# Fitting a minibinder to a strand and helix of a tRNA nucleotidyltransferase

An exposed β-strand offers backbone hydrogen bonds, but water already satisfies them, so a binder must also suit the surrounding side chains. At this site on the A-adding tRNA nucleotidyltransferase from Chloroflexota, that meant covering a hydrophobic patch between a strand and a helix while accommodating a polar, partly charged rim.

Target sequence: MLVKEIMQSLVFTIPPEATLRQAAELMLEQGINGMPVVDNQGHVVGVIGLKDILRAPMPSLIRATVSRLTSEMDIAKYLDATQVGRVMATTVFSVKEDDPLMTAVAIMVNEGLHPLPVLRDENLVGVVSRADAVRAILESRSESTK

Starting minibinder, 73 residues: MRIRRARITAPGEPPLNYVLTVDENGIMIARGDGLVFRKKPRDPNPSEEDLRAAMARVARALNLDGRWEFLDA

Computed backbone of the complex, before any changes:
């Protein structure tokens, strides 16, 4: 089974120059927790998730509710002032659309939680999530029931 | 532009061949069978240790930790 057979071809992306507010709003609106960051040449230059947005600017934000750093206004200003490129993960694994699915599974198991970008000739054409991989595995096991 | 060739050994399989490049902006890209790995280094002129760390990370991602080497010439 090849990656292109199970990948999500409708991919939401964001440029590195976008604000963290724009990234967060897109992810919430579309119900996704992470997405590729794509430059103006169409190349994947990073990956950003909701955890990256909240973690980097205030390392103690989760524990800051009793401190002087709980102002919603200060957080809102941070999100408007900070670009995706400053917060995104810049170590990126990708797979090719013609790669075996099990290669993508191995990478997701060993390296992390973000959806994997899928490339064709260096251009983004899809993403593969853990859910996509699990669904494909379950469907291959149930061939006798359908 | 800097170009390094590398080999990752897979048990019972032919070796996986990779080409590691460093572009004009210092971006390291490893391309080969099974994945493409991209890393923007802190320093636009990555060291030999940075190149080795990149290939080590690629091998680990394929569950082949420690089973890689650069090919000389």
């Amino acid at each position: 089974m090849l990656v292109k057979e199970i990948m999500q071809s409708l991919v939401f992306t964001i440029p590195p120059e976008a604000t963290l507010r724009q990234a967060a709003e897109l992810m919430l609106e579309q119900g996704i927790n992470g997405m590729p960051v794509v430059d103006n040449q169409g190349h994947v230059v990073g990956v950003i998730g909701l955890k990256d947005i909240l973690r980097a600017p205030m390392p103690s934000l989760i524990r800051a509710t009793v401190s002087r750093l709980t102002s919603e206004m200060d957080i809102a200003k941070y999100l408007d002032a900070t670009q995706v490129g400053r917060v995104m993960a810049t170590t990126v694994f990708s797979v090719k659309e013609d790669d075996p699915l099990m290669t993508a599974v191995a990478i997701m198991v060993n390296e992390g939680l973000h959806p994997l970008p899928v490339l064709r000739d260096e251009n983004l054409v899809g993403v593969v999530s853990r859910a996509d991989a699990v669904r494909a595995i379950l469907e291959s096991r149930s061939e006798s029931t359908k | 532009m800097r170009i390094r060739r590398a080999r990752i050994t897979a048990p019972g399989e032919p070796p996986l061949n990779y080409v590691l490049t460093v572009d004009e902006n210092g971006i390291m890209i490893a391309r080969g069978d099974g994945l493409v790995f991209r890393k923007k280094p802190r320093d636009p002129n990555p060291s030999e240790e940075d190149l080795r760390a990149a290939m080590a990370r690629v091998a680990r991602a394929l569950n082949l930790d420690g089973r890689w080497e650069f090919l000389d010439a």

All structures and binding effects described here were predicted by computer, not measured.

At the start, binder Val36, Arg38 and Lys40 paired backbone to backbone with target Ser94, Val92 and Thr90. Binder Leu35, Phe37, Arg57 and Ala61 gathered around target Phe93, while binder Arg31 and Arg57 formed salt bridges with target Glu122 and Glu111, respectively. Each step edited the template, meaning the best design so far, and was compared with it.

## The paired strands and the patch around target Phe93

Step 1 combined L35G with V58F and gave a far better predicted binder. In a binder loop, Leu35 had rested against target Phe93 and Ile107, whereas Gly35 made a backbone hydrogen bond to target Asp99. On the binder's helix, Val58 had hardly reached Phe93, but the larger Phe58 packed against it. Binder Leu62 and Val36 gained packing on target Ile107 and Ser94, respectively, and Arg57 lost its packing on Glu111 while keeping the salt bridge.

The helix seemed to have taken over the hydrophobic patch, freeing the loop for a polar contact, although neither edit was tested alone. Both entered the template.

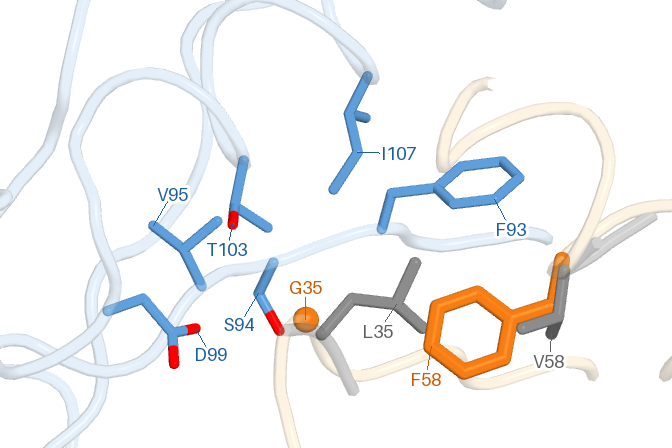
L35G and V58F near target Phe93, Asp99 and Ile107, with old side chains gray, new ones orange and target residues blue. The close-ups each come from a single predicted structure, whose polar contacts are dashed; the text follows the consensus of the predictions, so the two can differ.

In step 2, V36Q and F37N produced a far poorer predicted binder. On the binder's pairing strand, Val36 had lain against target Ser94 and Leu119, and Phe37 against target Thr91 and Phe93. With polar amides at both positions, no reliable binding arrangement emerged. Losing hydrophobic cover was a likely cause, and the template was kept.

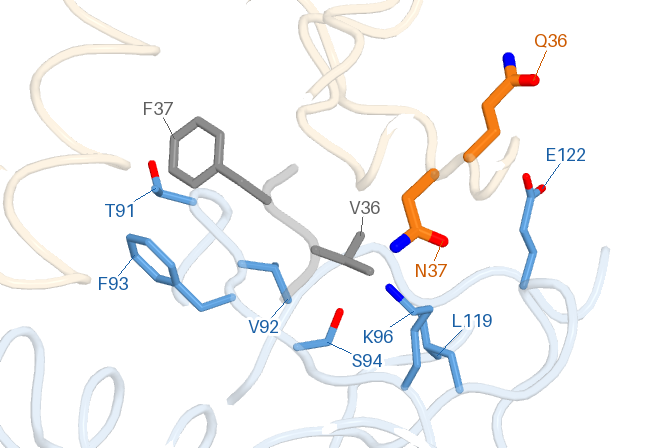
V36Q and F37N laid onto the template's pose, near target Thr91, Phe93, Ser94 and Leu119.

F37K alone, in step 3, also made a far poorer predicted binder, which could not be placed on the target with confidence. This isolated position 37: a flexible, charged lysine was probably a poor substitute for a ring lying against target Thr91 and Phe93.

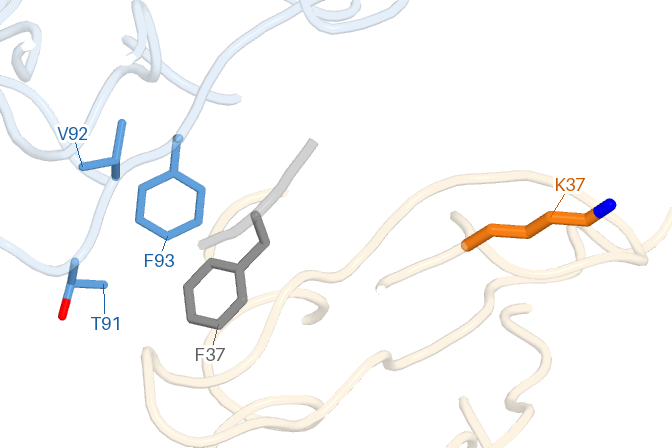
F37K laid onto the template's pose, beside target Thr91, Val92 and Phe93.

Step 4 paired R57E with A61G, and the result was a poorer predicted binder. On the binder's helix, Glu57 hydrogen-bonded to and packed against target Thr91, giving up arginine's contact with Phe93 and its salt bridge to Glu111. Ala61 had nestled against those same two target residues and made backbone hydrogen bonds to target Ile107 and Asn110, but Gly61 only grazed this surface.

Contacts along the binder's strand shifted too, and Arg38 lost its hydrogen bond to the backbone of target Val45. The charge reversal, the missing methyl group or glycine's tendency to loosen helices could each have contributed.

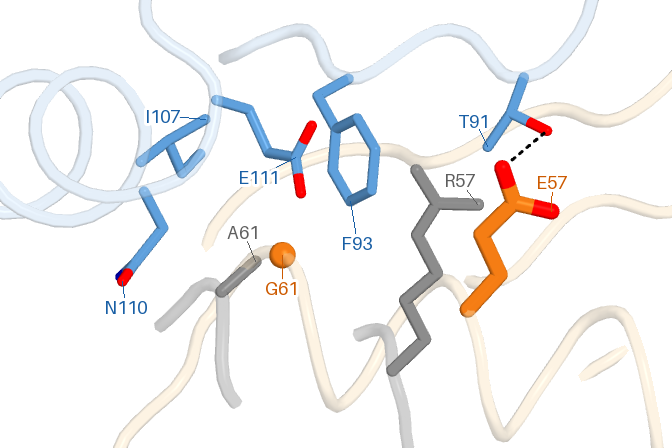
R57E and A61G with target Thr91, Phe93, Ile107, Asn110 and Glu111.

With K39Q, step 5 yielded a comparable predicted binder. Lys39, on the binder's pairing strand, had only brushed target Thr90 and Thr91, while Gln39 hydrogen-bonded to Thr91. The new bond may merely have replaced one with water, and the template retained lysine.

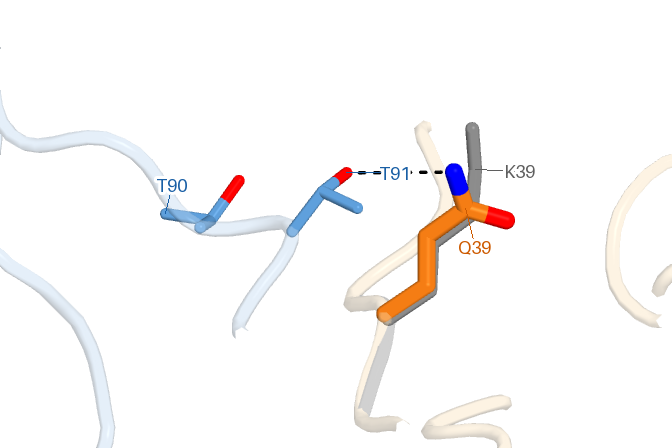
K39Q beside target Thr90 and Thr91.

## The target's helix and the edges of the site

Step 6 introduced L64P and gave a better predicted binder. Leu64, in the loop after the binder's helix, had made no lasting contact with the target. Pro64 settled against target Asn110, although binder Arg60 lost a backbone hydrogen bond to that residue. Proline's ring restricts the backbone, so it may have steadied the loop as well as supplying contact surface. The edit was carried forward.

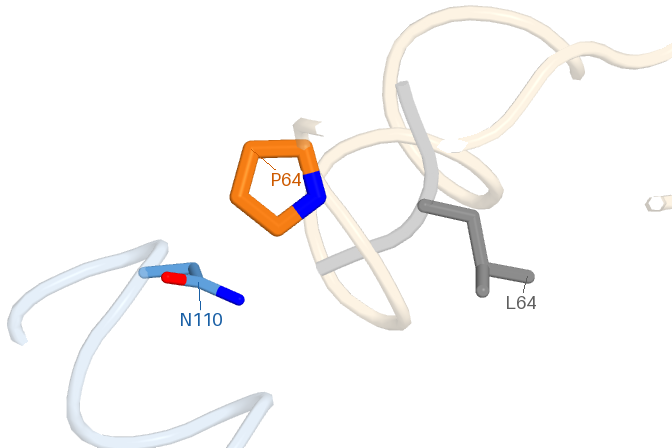
L64P next to target Asn110.

A61V and L62V together made step 7 a far poorer predicted binder. Binder Val61 kept alanine's contacts and added packing against target Ile107 and Asn110. Binder Val62, however, lost leucine's hold on Ile107 and scarcely reached target Ala106. The shorter reach at 62, or two β-branched residues in a helix, could have outweighed the added contacts.

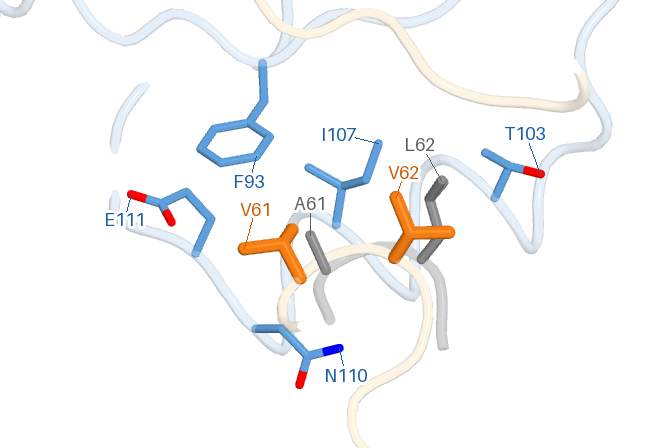
A61V and L62V among target Phe93, Ile107, Asn110 and Glu111.

Step 8, K40Q with A61L, likewise gave a far poorer predicted binder. No dependable complex was found, so neither new side chain could be assigned contacts. Binder Lys40 had bonded to target Thr90 through its backbone, which glutamine could in principle also do. Leucine may have overfilled alanine's space beside target Phe93 and Glu111, but the two effects were not separated.

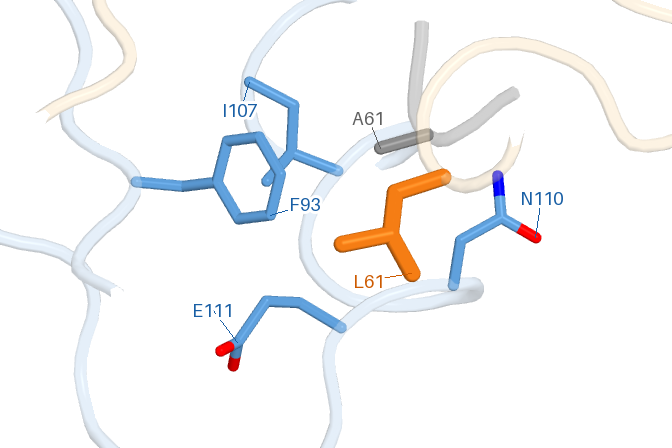
A61L with target Phe93, Ile107, Asn110 and Glu111.

In step 9, K40V and P64I led to a far poorer predicted binder. These binder loop positions had supplied the backbone bond to target Thr90 and the packing on target Asn110, and the variant's placement was uncertain. Either β-branched replacement might have altered its loop's shape.

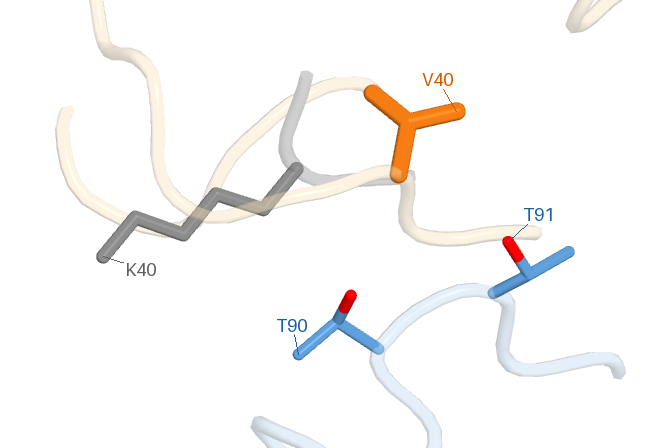
K40V beside target Thr90 and Thr91.

The single edit I29R made step 10 a poorer predicted binder. Ile29, on the binder's third strand, had no consistent target contact, and Arg29 only skimmed target Glu122, without forming a salt bridge. Binder Lys39 gained packing on target Thr91. These contacts did not explain the decline, which may have arisen within the binder's own sheet.

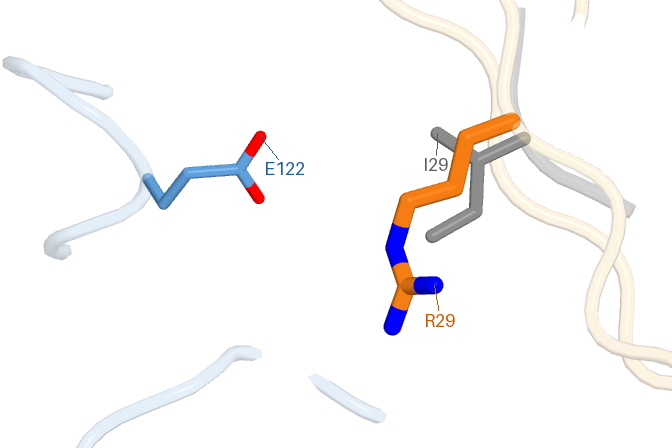
I29R near target Glu122.

Step 11 brought in F58R and L62Y, giving a far poorer predicted binder. Binder Phe58 and Leu62 had covered target Phe93 and Ile107, and their replacement left no well-defined complex. A charge and a bulkier, hydroxyl-bearing ring probably suited this hydrophobic patch badly, though their separate costs were unknown. The template remained that of step 6.

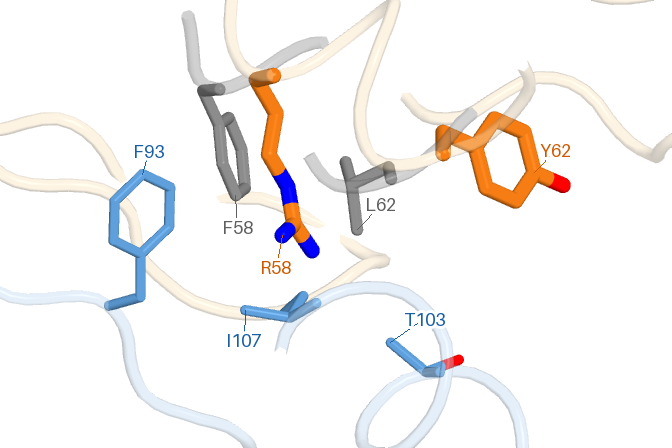
F58R and L62Y laid onto the template's pose, near target Phe93, Thr103 and Ile107.

## The binder's loops and supporting strands

From N25H and G34T, in step 12, came a better predicted binder. Binder loop position 25 made no persistent target contact as either asparagine or histidine. Binder Gly34 had made only glancing contact with target Lys96, Asp99 and Thr103, whereas Thr34 hydrogen-bonded to Asp99 and Thr103 and packed against the latter.

Threonine's hydroxyl and methyl groups suit such a polar rim, making G34T the likelier contributor, although it was not tested alone. Both edits joined the template.

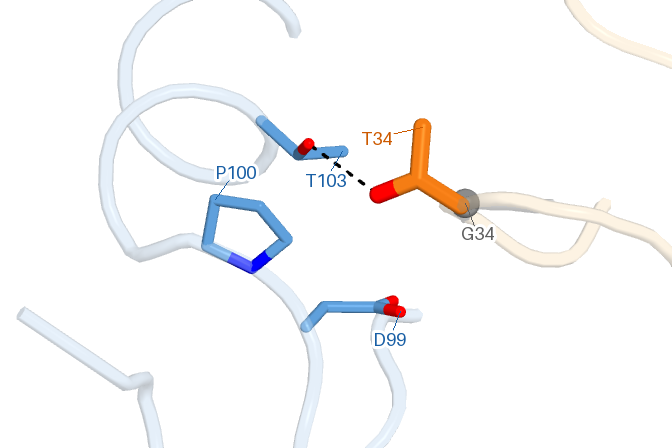
G34T with target Asp99, Pro100 and Thr103.

Step 13 combined N17Q with W68F and produced a far poorer predicted binder. Neither Asn17 on the binder's second strand nor Trp68 on its fifth had steadily touched the target, yet the variant had no convincing docked arrangement. Direct contacts offered no explanation.

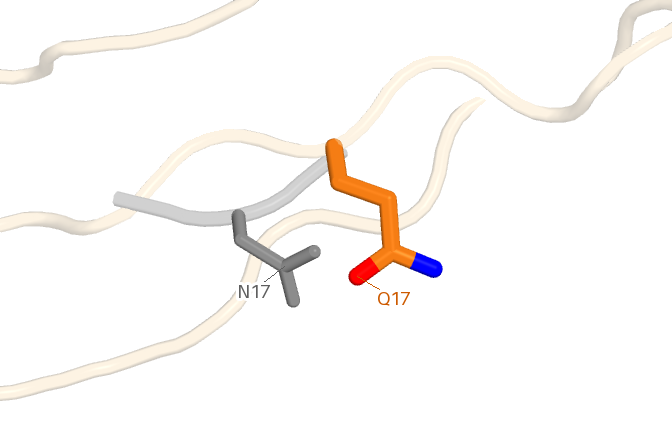
N17Q laid onto the template's pose, with no target residue close enough to draw.

In step 14, A6V with W68F again gave a far poorer predicted binder, with no reliable placement. Ala6, on the binder's first strand, had also lain outside the interface. The shared edit suggested that Trp68 supported the binder's fold, but W68F was never tried alone. Neither pair was kept.

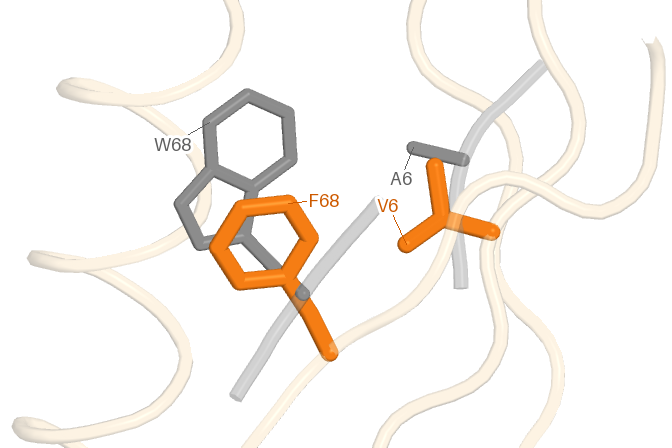
A6V and W68F, with no target residue close enough to draw.

## Contacts with target Ile107 and Val45

L62F, in step 15, made a poorer predicted binder. Binder Leu62 had packed against target Ile107, while Phe62 lost that contact and only brushed target Thr103, Ala106 and Asn110. Since both side chains are hydrophobic, shape probably mattered here, and the template kept leucine.

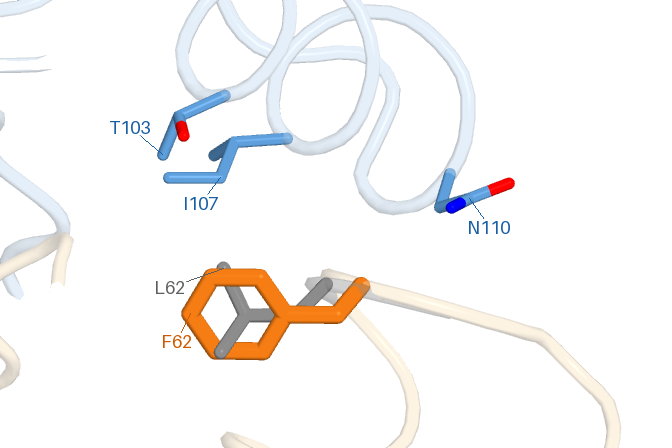
L62F near target Thr103, Ile107 and Asn110.

Step 16 joined R38Q to L62A and returned a far poorer predicted binder. Binder Arg38 had lain against target Val45 and hydrogen-bonded to its backbone. Gln38 bonded to the backbone of target Val44 instead, and packed on target Val92 while keeping the strand pairing there. Binder Ala62 fell short of target Ile107.

Elsewhere, binder Phe37 traded target Thr91 for Ile107, and binder Arg60 gained a salt bridge to target Glu111. Such rearrangements apparently did not make up for the lost contacts, though neither edit could be singled out.

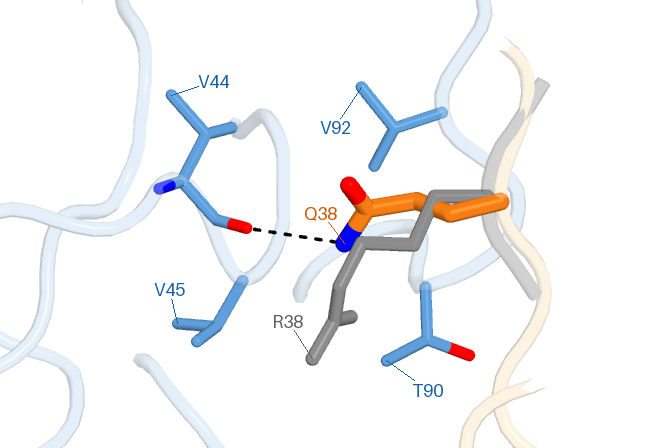
R38Q with target Val44, Val45, Thr90 and Val92.

## The whole interface

The best design overall was the template from step 12, carrying N25H, G34T, L35G, V58F and L64P. It was a far better predicted binder than the starting design, with a confidently modelled interface.

Final sequence: MRIRRARITAPGEPPLNYVLTVDEHGIMIARGDTGVFRKKPRDPNPSEEDLRAAMARFARALNPDGRWEFLDA

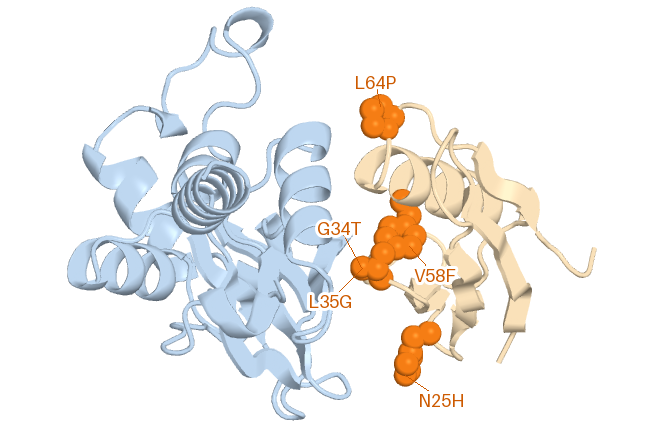
The final complex, with the target pale blue, the binder pale orange and side chains that differ from the start as orange spheres.

The predictions favored a binder that paired its backbone at 36, 38 and 40 with the target and covered the adjacent hydrophobic patch. Aromatic Phe37 and Phe58 and small Ala61 surrounded target Phe93, while Leu62 fitted target Ile107. Single edits supported Phe37 and Leu62, whereas the evidence for Phe58 and Ala61 came from pairs.

At the rim, the favored design placed Thr34 and Gly35 for hydrogen bonds to target Asp99, and Pro64 against target Asn110. It kept hydrophobic Val36 on target Leu119, long Arg38 on target Val45, and Arg31 and Arg57 opposite the target's glutamates. The predictions argued against polar or charged replacements over the patch, resizing binder positions 61 and 62, and assuming that binder residues without target contacts, such as Ile29 and possibly Trp68, were free to change.